The target is small ribosomal subunit protein bS6 from Desulforudis audaxviator.

Target sequence: MRQYEVMYILKPDLEDEESTQLIEKFSKIITDRDGEITELNRWGKRRLAYEIKDYREGHYVVMKCRAEHAAAQELDRVFRITDGLLRHMIIRED

Starting binder sequence: MEEIIKKLESIKVSLNALKKSGSYSEEDADKAIDLINKSIELLKEEPSEELLNKYARIRMELDKVEAQGGTVPPLDEFRKILEEQYEKVKAAQ

Computed backbone of the complex, before any changes:
Amino acid sequence: MRQYEVMYILKPDLEDEESTQLIEKFSKIITDRDGEITELNRWGKRRLAYEIKDYREGHYVVMKCRAEHAAAQELDRVFRITDGLLRHMIIRED
Amino acid sequence: MEEIIKKLESIKVSLNALKKSGSYSEEDADKAIDLINKSIELLKEEPSEELLNKYARIRMELDKVEAQGGTVPPLDEFRKILEEQYEKVKAAQ
Repeated sequence: MRQYEVMYILKPDLEDEESTQLIEKFSKIITDRDGEITELNRWGKRRLAYEIKDYREGHYVVMKCRAEHAAAQELDRVFRITDGLLRHMIIRED
Repeated sequence: MEEIIKKLESIKVSLNALKKSGSYSEEDADKAIDLINKSIELLKEEPSEELLNKYARIRMELDKVEAQGGTVPPLDEFRKILEEQYEKVKAAQ
């Protein structure tokens, strides 16, 4: 098990329910693979540091978790094919 | 490498000026200056997966600073340098 910090930015025009479903989906990828979500912070809609795909705002989510490498890889794979995301980062803390 | 360090040092000077004038928050400027100092140290390291992860950390922390306090021109300059270094290390992998 390693510690990861994950930050992802959702499109600002997603409905609240859609955003919540995506957040739960991503969290479930970790928990289904024997991982643990240690922090989950929804920062809400914020200005982006730079324009992404013509968006200037985004919905920031920061999650800390303990997970096996394979779980982090699967989360990364799912992020890459998810249409509602503007940006994602998965960083090993340890 | 000396030219990149000089640019990064100049950016810290600009951030300190904005902090002293009140044009940017002291907390966010200090966090950004710390990130710049870390990036200078990383210029000494050989490309590796670990170095790539260290750059990724700085990128995420800069995103957090700007999400909280907004951006100013010195931070835009820092991000350009940071992204260039990240891509160089990534390409070496």

All the structures and binding outcomes here are computed predictions rather than measurements.

We begin in a loop of the binder. If serine were put in place of Thr71, binding would probably be compromised. The threonine only grazes the target's Ala49, yet with serine the binder can no longer be placed reliably. So faint a contact doesn't explain the loss. The starting design remains our template, meaning the best design so far, on which each round builds.

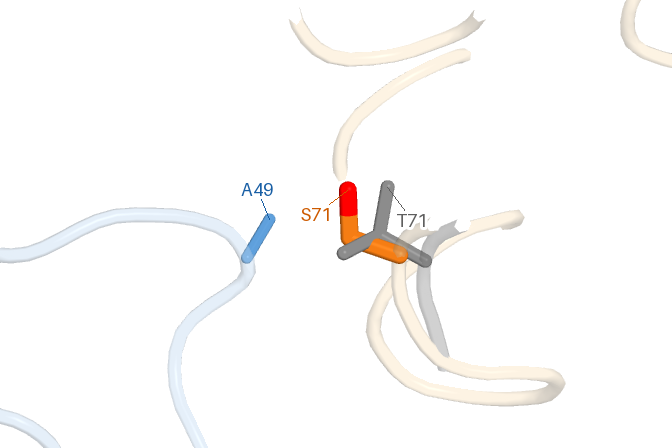
Serine (orange) in place of the binder's Thr71 (gray), with the target's Ala49 in blue. Throughout, dashed lines are the polar contacts of just the one model drawn; only those that persist from model to model count as bonds in the text.

Next we assess valine in place of Met60, on the binder's third helix; the predicted verdict is detrimental. Methionine lies across the target's strands, touching Glu5, Val6, Met7, Met89 and Ile91. Valine yields no convincing complex, plausibly because a short, branched side chain cannot cover that patch.

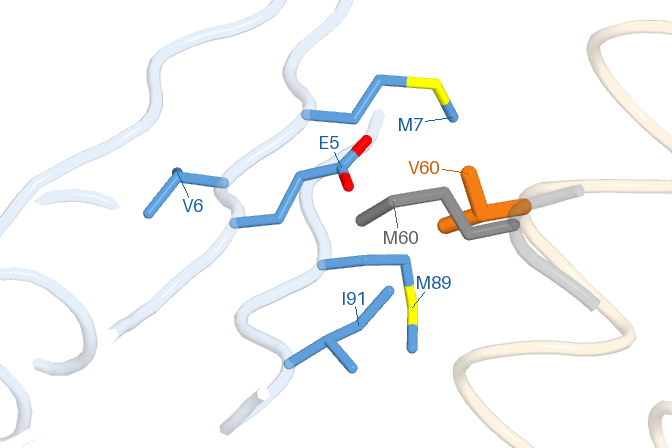
Valine in place of Met60, with target residues Glu5, Val6, Met7, Met89 and Ile91.

A quick pass on asparagine in place of Asp63: it seems to hurt predicted binding. Aspartate rests against the target's Met7 and forms a salt bridge with its Arg87, whereas asparagine leaves the docking uncertain. Perhaps it gives up the charge without offering anything in return.

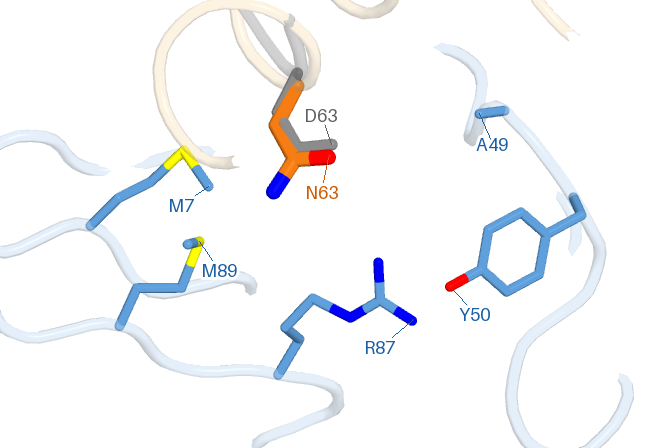
Asparagine in place of Asp63, with the target's Met7, Arg87 and Met89.

If valine stood in place of Arg59, binding would probably suffer. This arginine sits near the target's Arg87, so we might expect removing a like charge to help. Instead the model loses confidence in the complex, for reasons the contacts don't reveal.

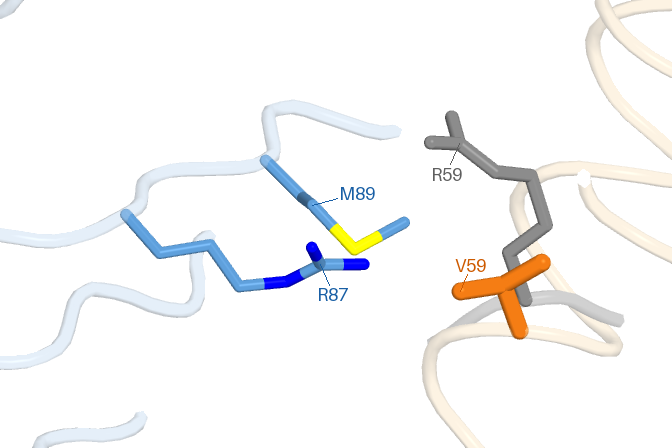
Valine in place of Arg59, with the target's Arg87 and Met89.

We now assess tryptophan in place of Arg57 together with leucine in place of Lys64; the computed verdict is detrimental. Both original residues form salt bridges with the target's Glu5, while Arg57 also leans on target Ile91 and Lys64 on target Trp43. The variant has no dependable placement. Losing both partners of Glu5 is a likely cause, though we cannot separate the changes.

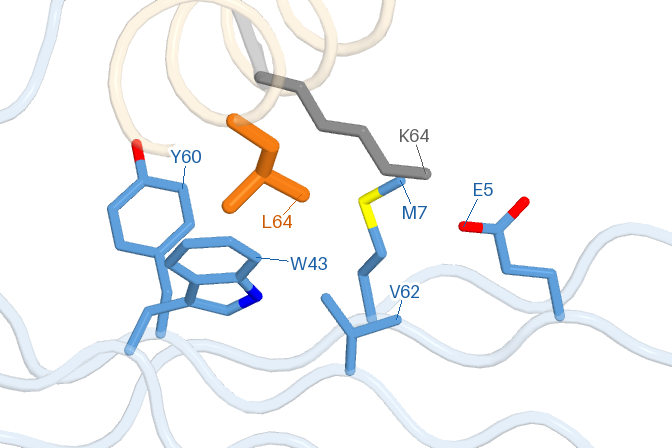
Leucine in place of Lys64, with the target's Glu5, Met7 and Trp43.

A quick look at tyrosine in place of Asp28, glycine in place of Ala56 and glutamine in place of Glu66: together they seem to help predicted binding greatly. Position 28, on the second helix, makes no lasting target contact before or after. Position 56 still brushes the target's Met89 and Ile91, and position 66 still rests on its Ala49. Elsewhere, the binder's Gln68 gains a contact with target Trp43. Glycine might let the helix settle differently, but these modest differences don't explain so large a gain, and no single change can take the credit. All three enter the template.

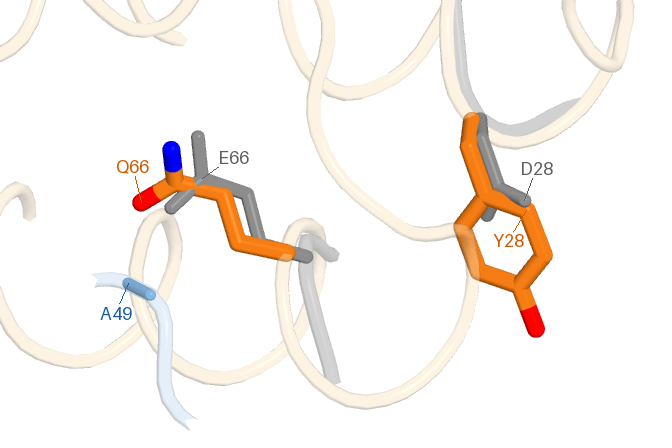
Glutamine in place of Glu66 and tyrosine in place of Asp28, with the target's Ala49.

If glutamate were put in place of Asp63, binding would probably stay about the same. The longer side chain keeps the target's Met7 and the salt bridge to Arg87, reaches target Tyr60 and Met89, and hydrogen-bonds to that tyrosine. Other contacts shift too, with the binder's Arg57 no longer packing against target Glu5. Extra contacts need not make a better design, and the template keeps aspartate.

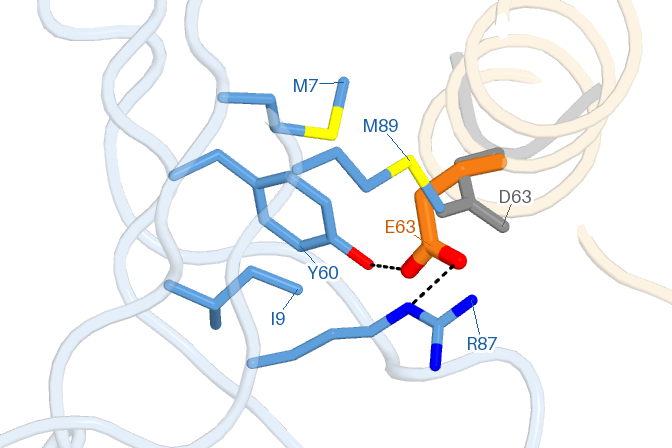
Glutamate in place of Asp63, with the target's Met7, Tyr60, Arg87 and Met89.

We assess leucine in place of Met60 with phenylalanine in place of Arg79; the predicted verdict is strongly detrimental. Leucine holds on to the target's Glu5, Met7 and Met89 but loses Val6 and Ile91. Phenylalanine, on the fourth helix, meets target Tyr50 as arginine does. Reduced coverage of the strands may outweigh the contacts gained elsewhere, although either change could be responsible.

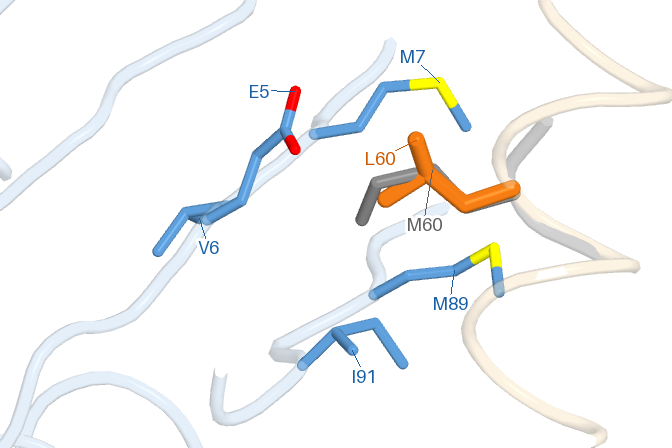
Leucine in place of Met60, with the target's Glu5, Val6, Met7, Met89 and Ile91.

A quick pass on glutamine in place of Asn53, tryptophan in place of Lys64 and leucine in place of Gln68: this seems to hurt modelled binding badly. In the template, Asn53 hydrogen-bonds to the backbone of target Arg92, Lys64 pairs with target Glu5, and both Lys64 and Gln68 touch target Trp43. No credible complex emerges, perhaps because several polar side chains along the helix are replaced at once.

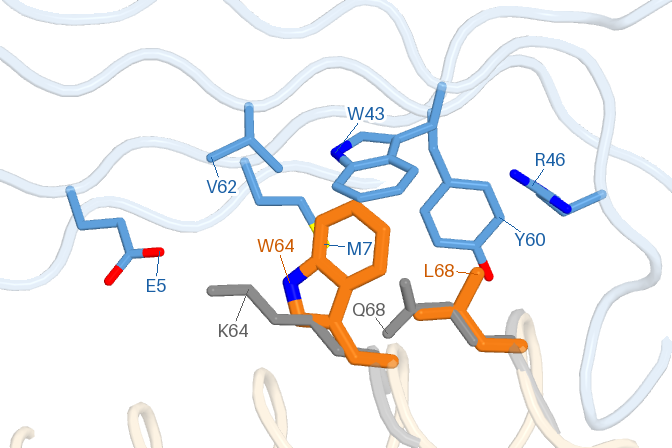
Tryptophan in place of Lys64 and leucine in place of Gln68, with the target's Glu5, Met7 and Trp43.

If we had glutamine in place of Asn53, tyrosine in place of Met60 and histidine in place of Asp63, binding would probably be severely compromised. The original residues supply the backbone hydrogen bond, the central packing and the salt bridge to target Arg87. With no trustworthy structure for the variant, we can only suspect that rigid rings fit poorly against these strands.

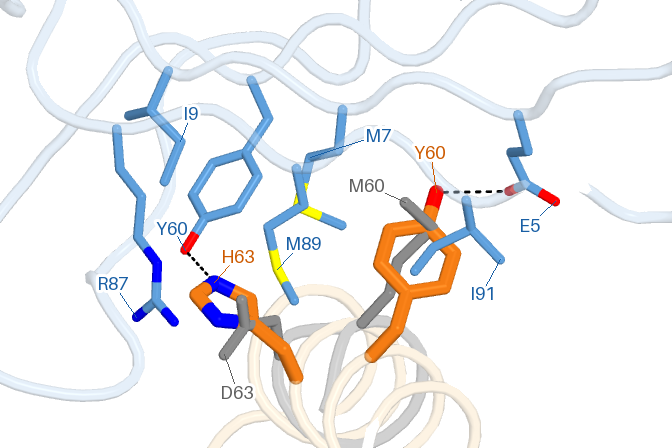
Tyrosine in place of Met60 and histidine in place of Asp63, with the target's Met7, Arg87, Met89 and Ile91.

This round assesses arginine in place of Asn53 and glutamate in place of Met60; the computed verdict is strongly detrimental. The model cannot settle on a binding position. Glutamate would bring a negative charge to methionine's largely hydrophobic patch, beside the target's Glu5, while arginine may disrupt the hydrogen bond to target Arg92.

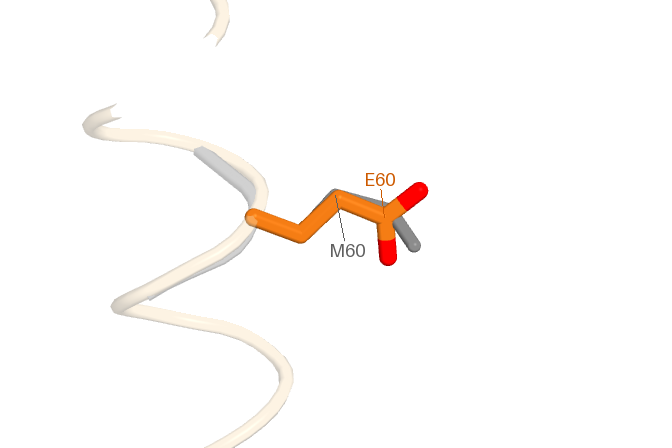
Glutamate in place of Met60, with the old binder laid onto the new pose and no target residue near enough to draw.

A quick look at aspartate in place of Ala67: it seems to hurt predicted binding severely. Alanine nestles against the target's Arg46 and Tyr60, and with aspartate the binder has no reliable placement. Despite the nearby arginine, this spot apparently has little tolerance for a larger, charged group.

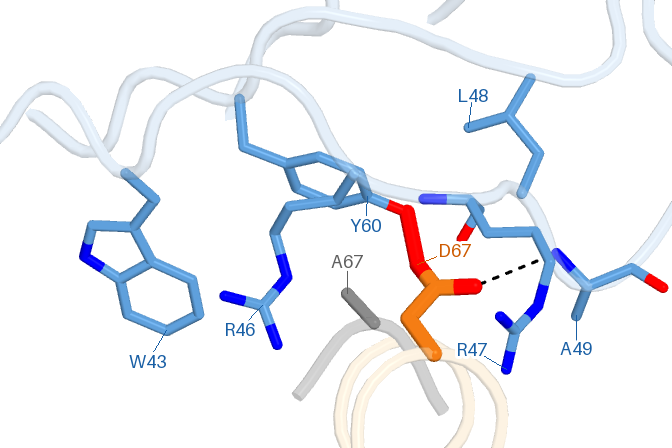
Aspartate in place of Ala67, with the target's Trp43, Arg46 and Tyr60.

With glutamine in place of Asn53, tyrosine in place of Gly56 and tryptophan in place of Gln66, binding would probably be much weaker. The template residues meet the target at Arg92, at Met89 and Ile91, and at Ala49, respectively. The variant's arrangement is uncertain. Tyrosine may crowd the strands where glycine takes almost no room, but this round doesn't isolate it.

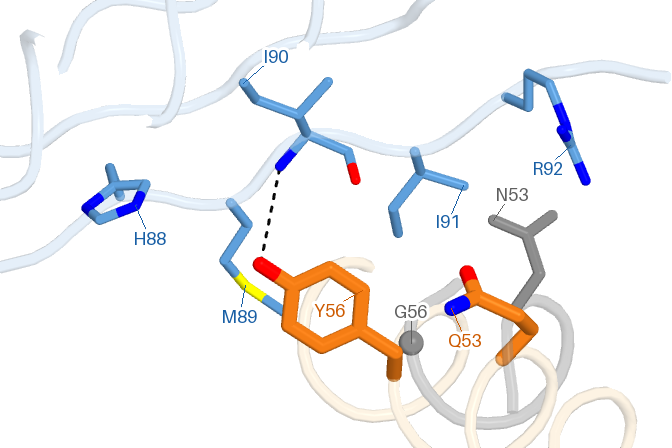
Tyrosine in place of Gly56 and glutamine in place of Asn53, with the target's Met89, Ile91 and Arg92.

We assess glutamate in place of Asp63 again, now with lysine in place of Pro73; the predicted verdict is beneficial. Glutamate keeps the target's Met7 and Arg87 and adds packing and a hydrogen bond to its Tyr60. Position 73 has no steady target contact either way. Since glutamate alone is about neutral, lysine appears to contribute, perhaps by suiting the fourth helix better than proline does. Both changes join the template.

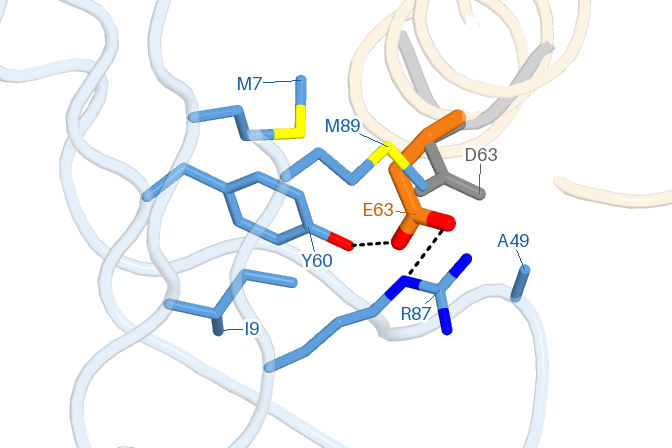
Glutamate in place of Asp63, with target residues Met7, Tyr60 and Arg87.

A quick pass on isoleucine in place of Lys64, tryptophan in place of Gln66 and arginine in place of Glu83: the set seems to hurt computed binding greatly. Isoleucine keeps the target's Trp43 but loses its Glu5 and Met7. Tryptophan adds packing and a backbone hydrogen bond at target Leu48, while position 83 loses its light touch on target Arg87. Meanwhile, the binder's Arg57 abandons Glu5 for the end of the target chain, and its Glu63 loses the bridge to Arg87. The new contacts apparently cannot make up for those lost salt bridges.

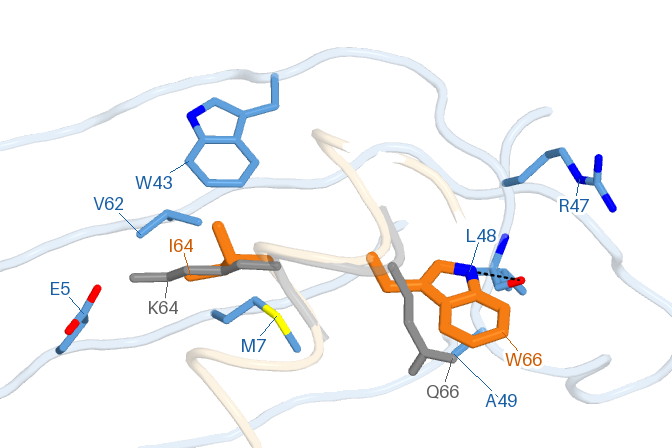
Isoleucine in place of Lys64 and tryptophan in place of Gln66, with the target's Glu5, Trp43, Leu48 and Ala49.

If isoleucine were put in place of Glu63, binding would probably be improved. It gives up the hydrogen bond to target Tyr60 and the salt bridge to target Arg87, and lies against the target's Met7 and Arg87. The binder's Arg59 also gains a contact with target Met89. So position 63 does not require a charge. Hydrophobic packing may stand in for it, which asparagine cannot offer. Isoleucine enters the template.

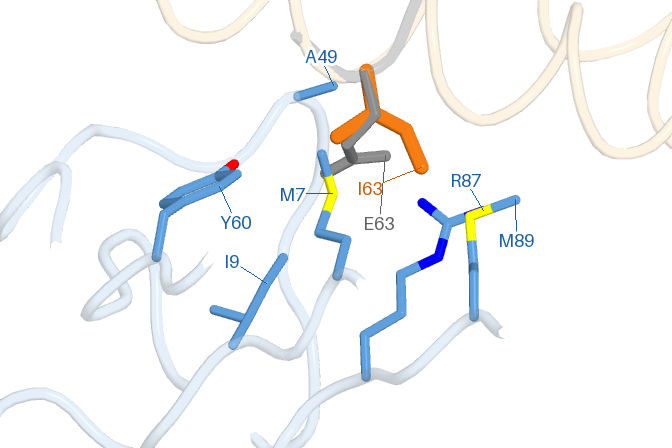
Isoleucine in place of Glu63, with the target's Met7, Tyr60, Arg87 and Met89.

That template is our best design overall, predicted to bind far better than the start and with a confidently modelled interface. Its changed residues are Tyr28, Gly56, Ile63, Gln66 and Lys73.

Final binder sequence: MEEIIKKLESIKVSLNALKKSGSYSEEYADKAIDLINKSIELLKEEPSEELLNKYGRIRMELIKVQAQGGTVKPLDEFRKILEEQYEKVKAAQ

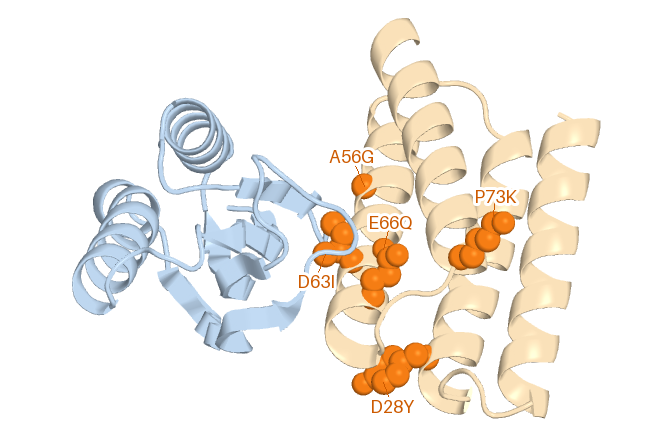
The whole final complex, with the target pale blue, the binder pale orange and side chains that differ from the start as orange spheres.

So what does this target want? The predictions favor a helix laid across its strands, with a flexible methionine at binder position 60 covering the target's Met7, Met89 and Ile91. At position 63, isoleucine does best, with an acidic residue as a workable alternative. Small residues appear to suit positions 56 and 67.

Around that core, they favor positive side chains at binder positions 57 and 64 to pair with target Glu5, and asparagine at 53 for the backbone of target Arg92, though that evidence comes from combined changes. At the edges, the binder's Glu50 and Glu83 pair with target Arg92 and Arg87, while its Gln66, Gln68 and Arg79 rest on target Ala49, Trp43 and Tyr50. Tyr28 and Lys73 belong to favorable combinations despite making no steady contact.

The predictions argue against replacing the binder's Met60, stripping target Glu5 of its partners, or placing asparagine at 63 or aspartate at 67. Every combination that adds an aromatic ring to the third helix also fares worse. And they favor keeping the binder's Arg59 and Thr71, even though their starting contacts make them look expendable.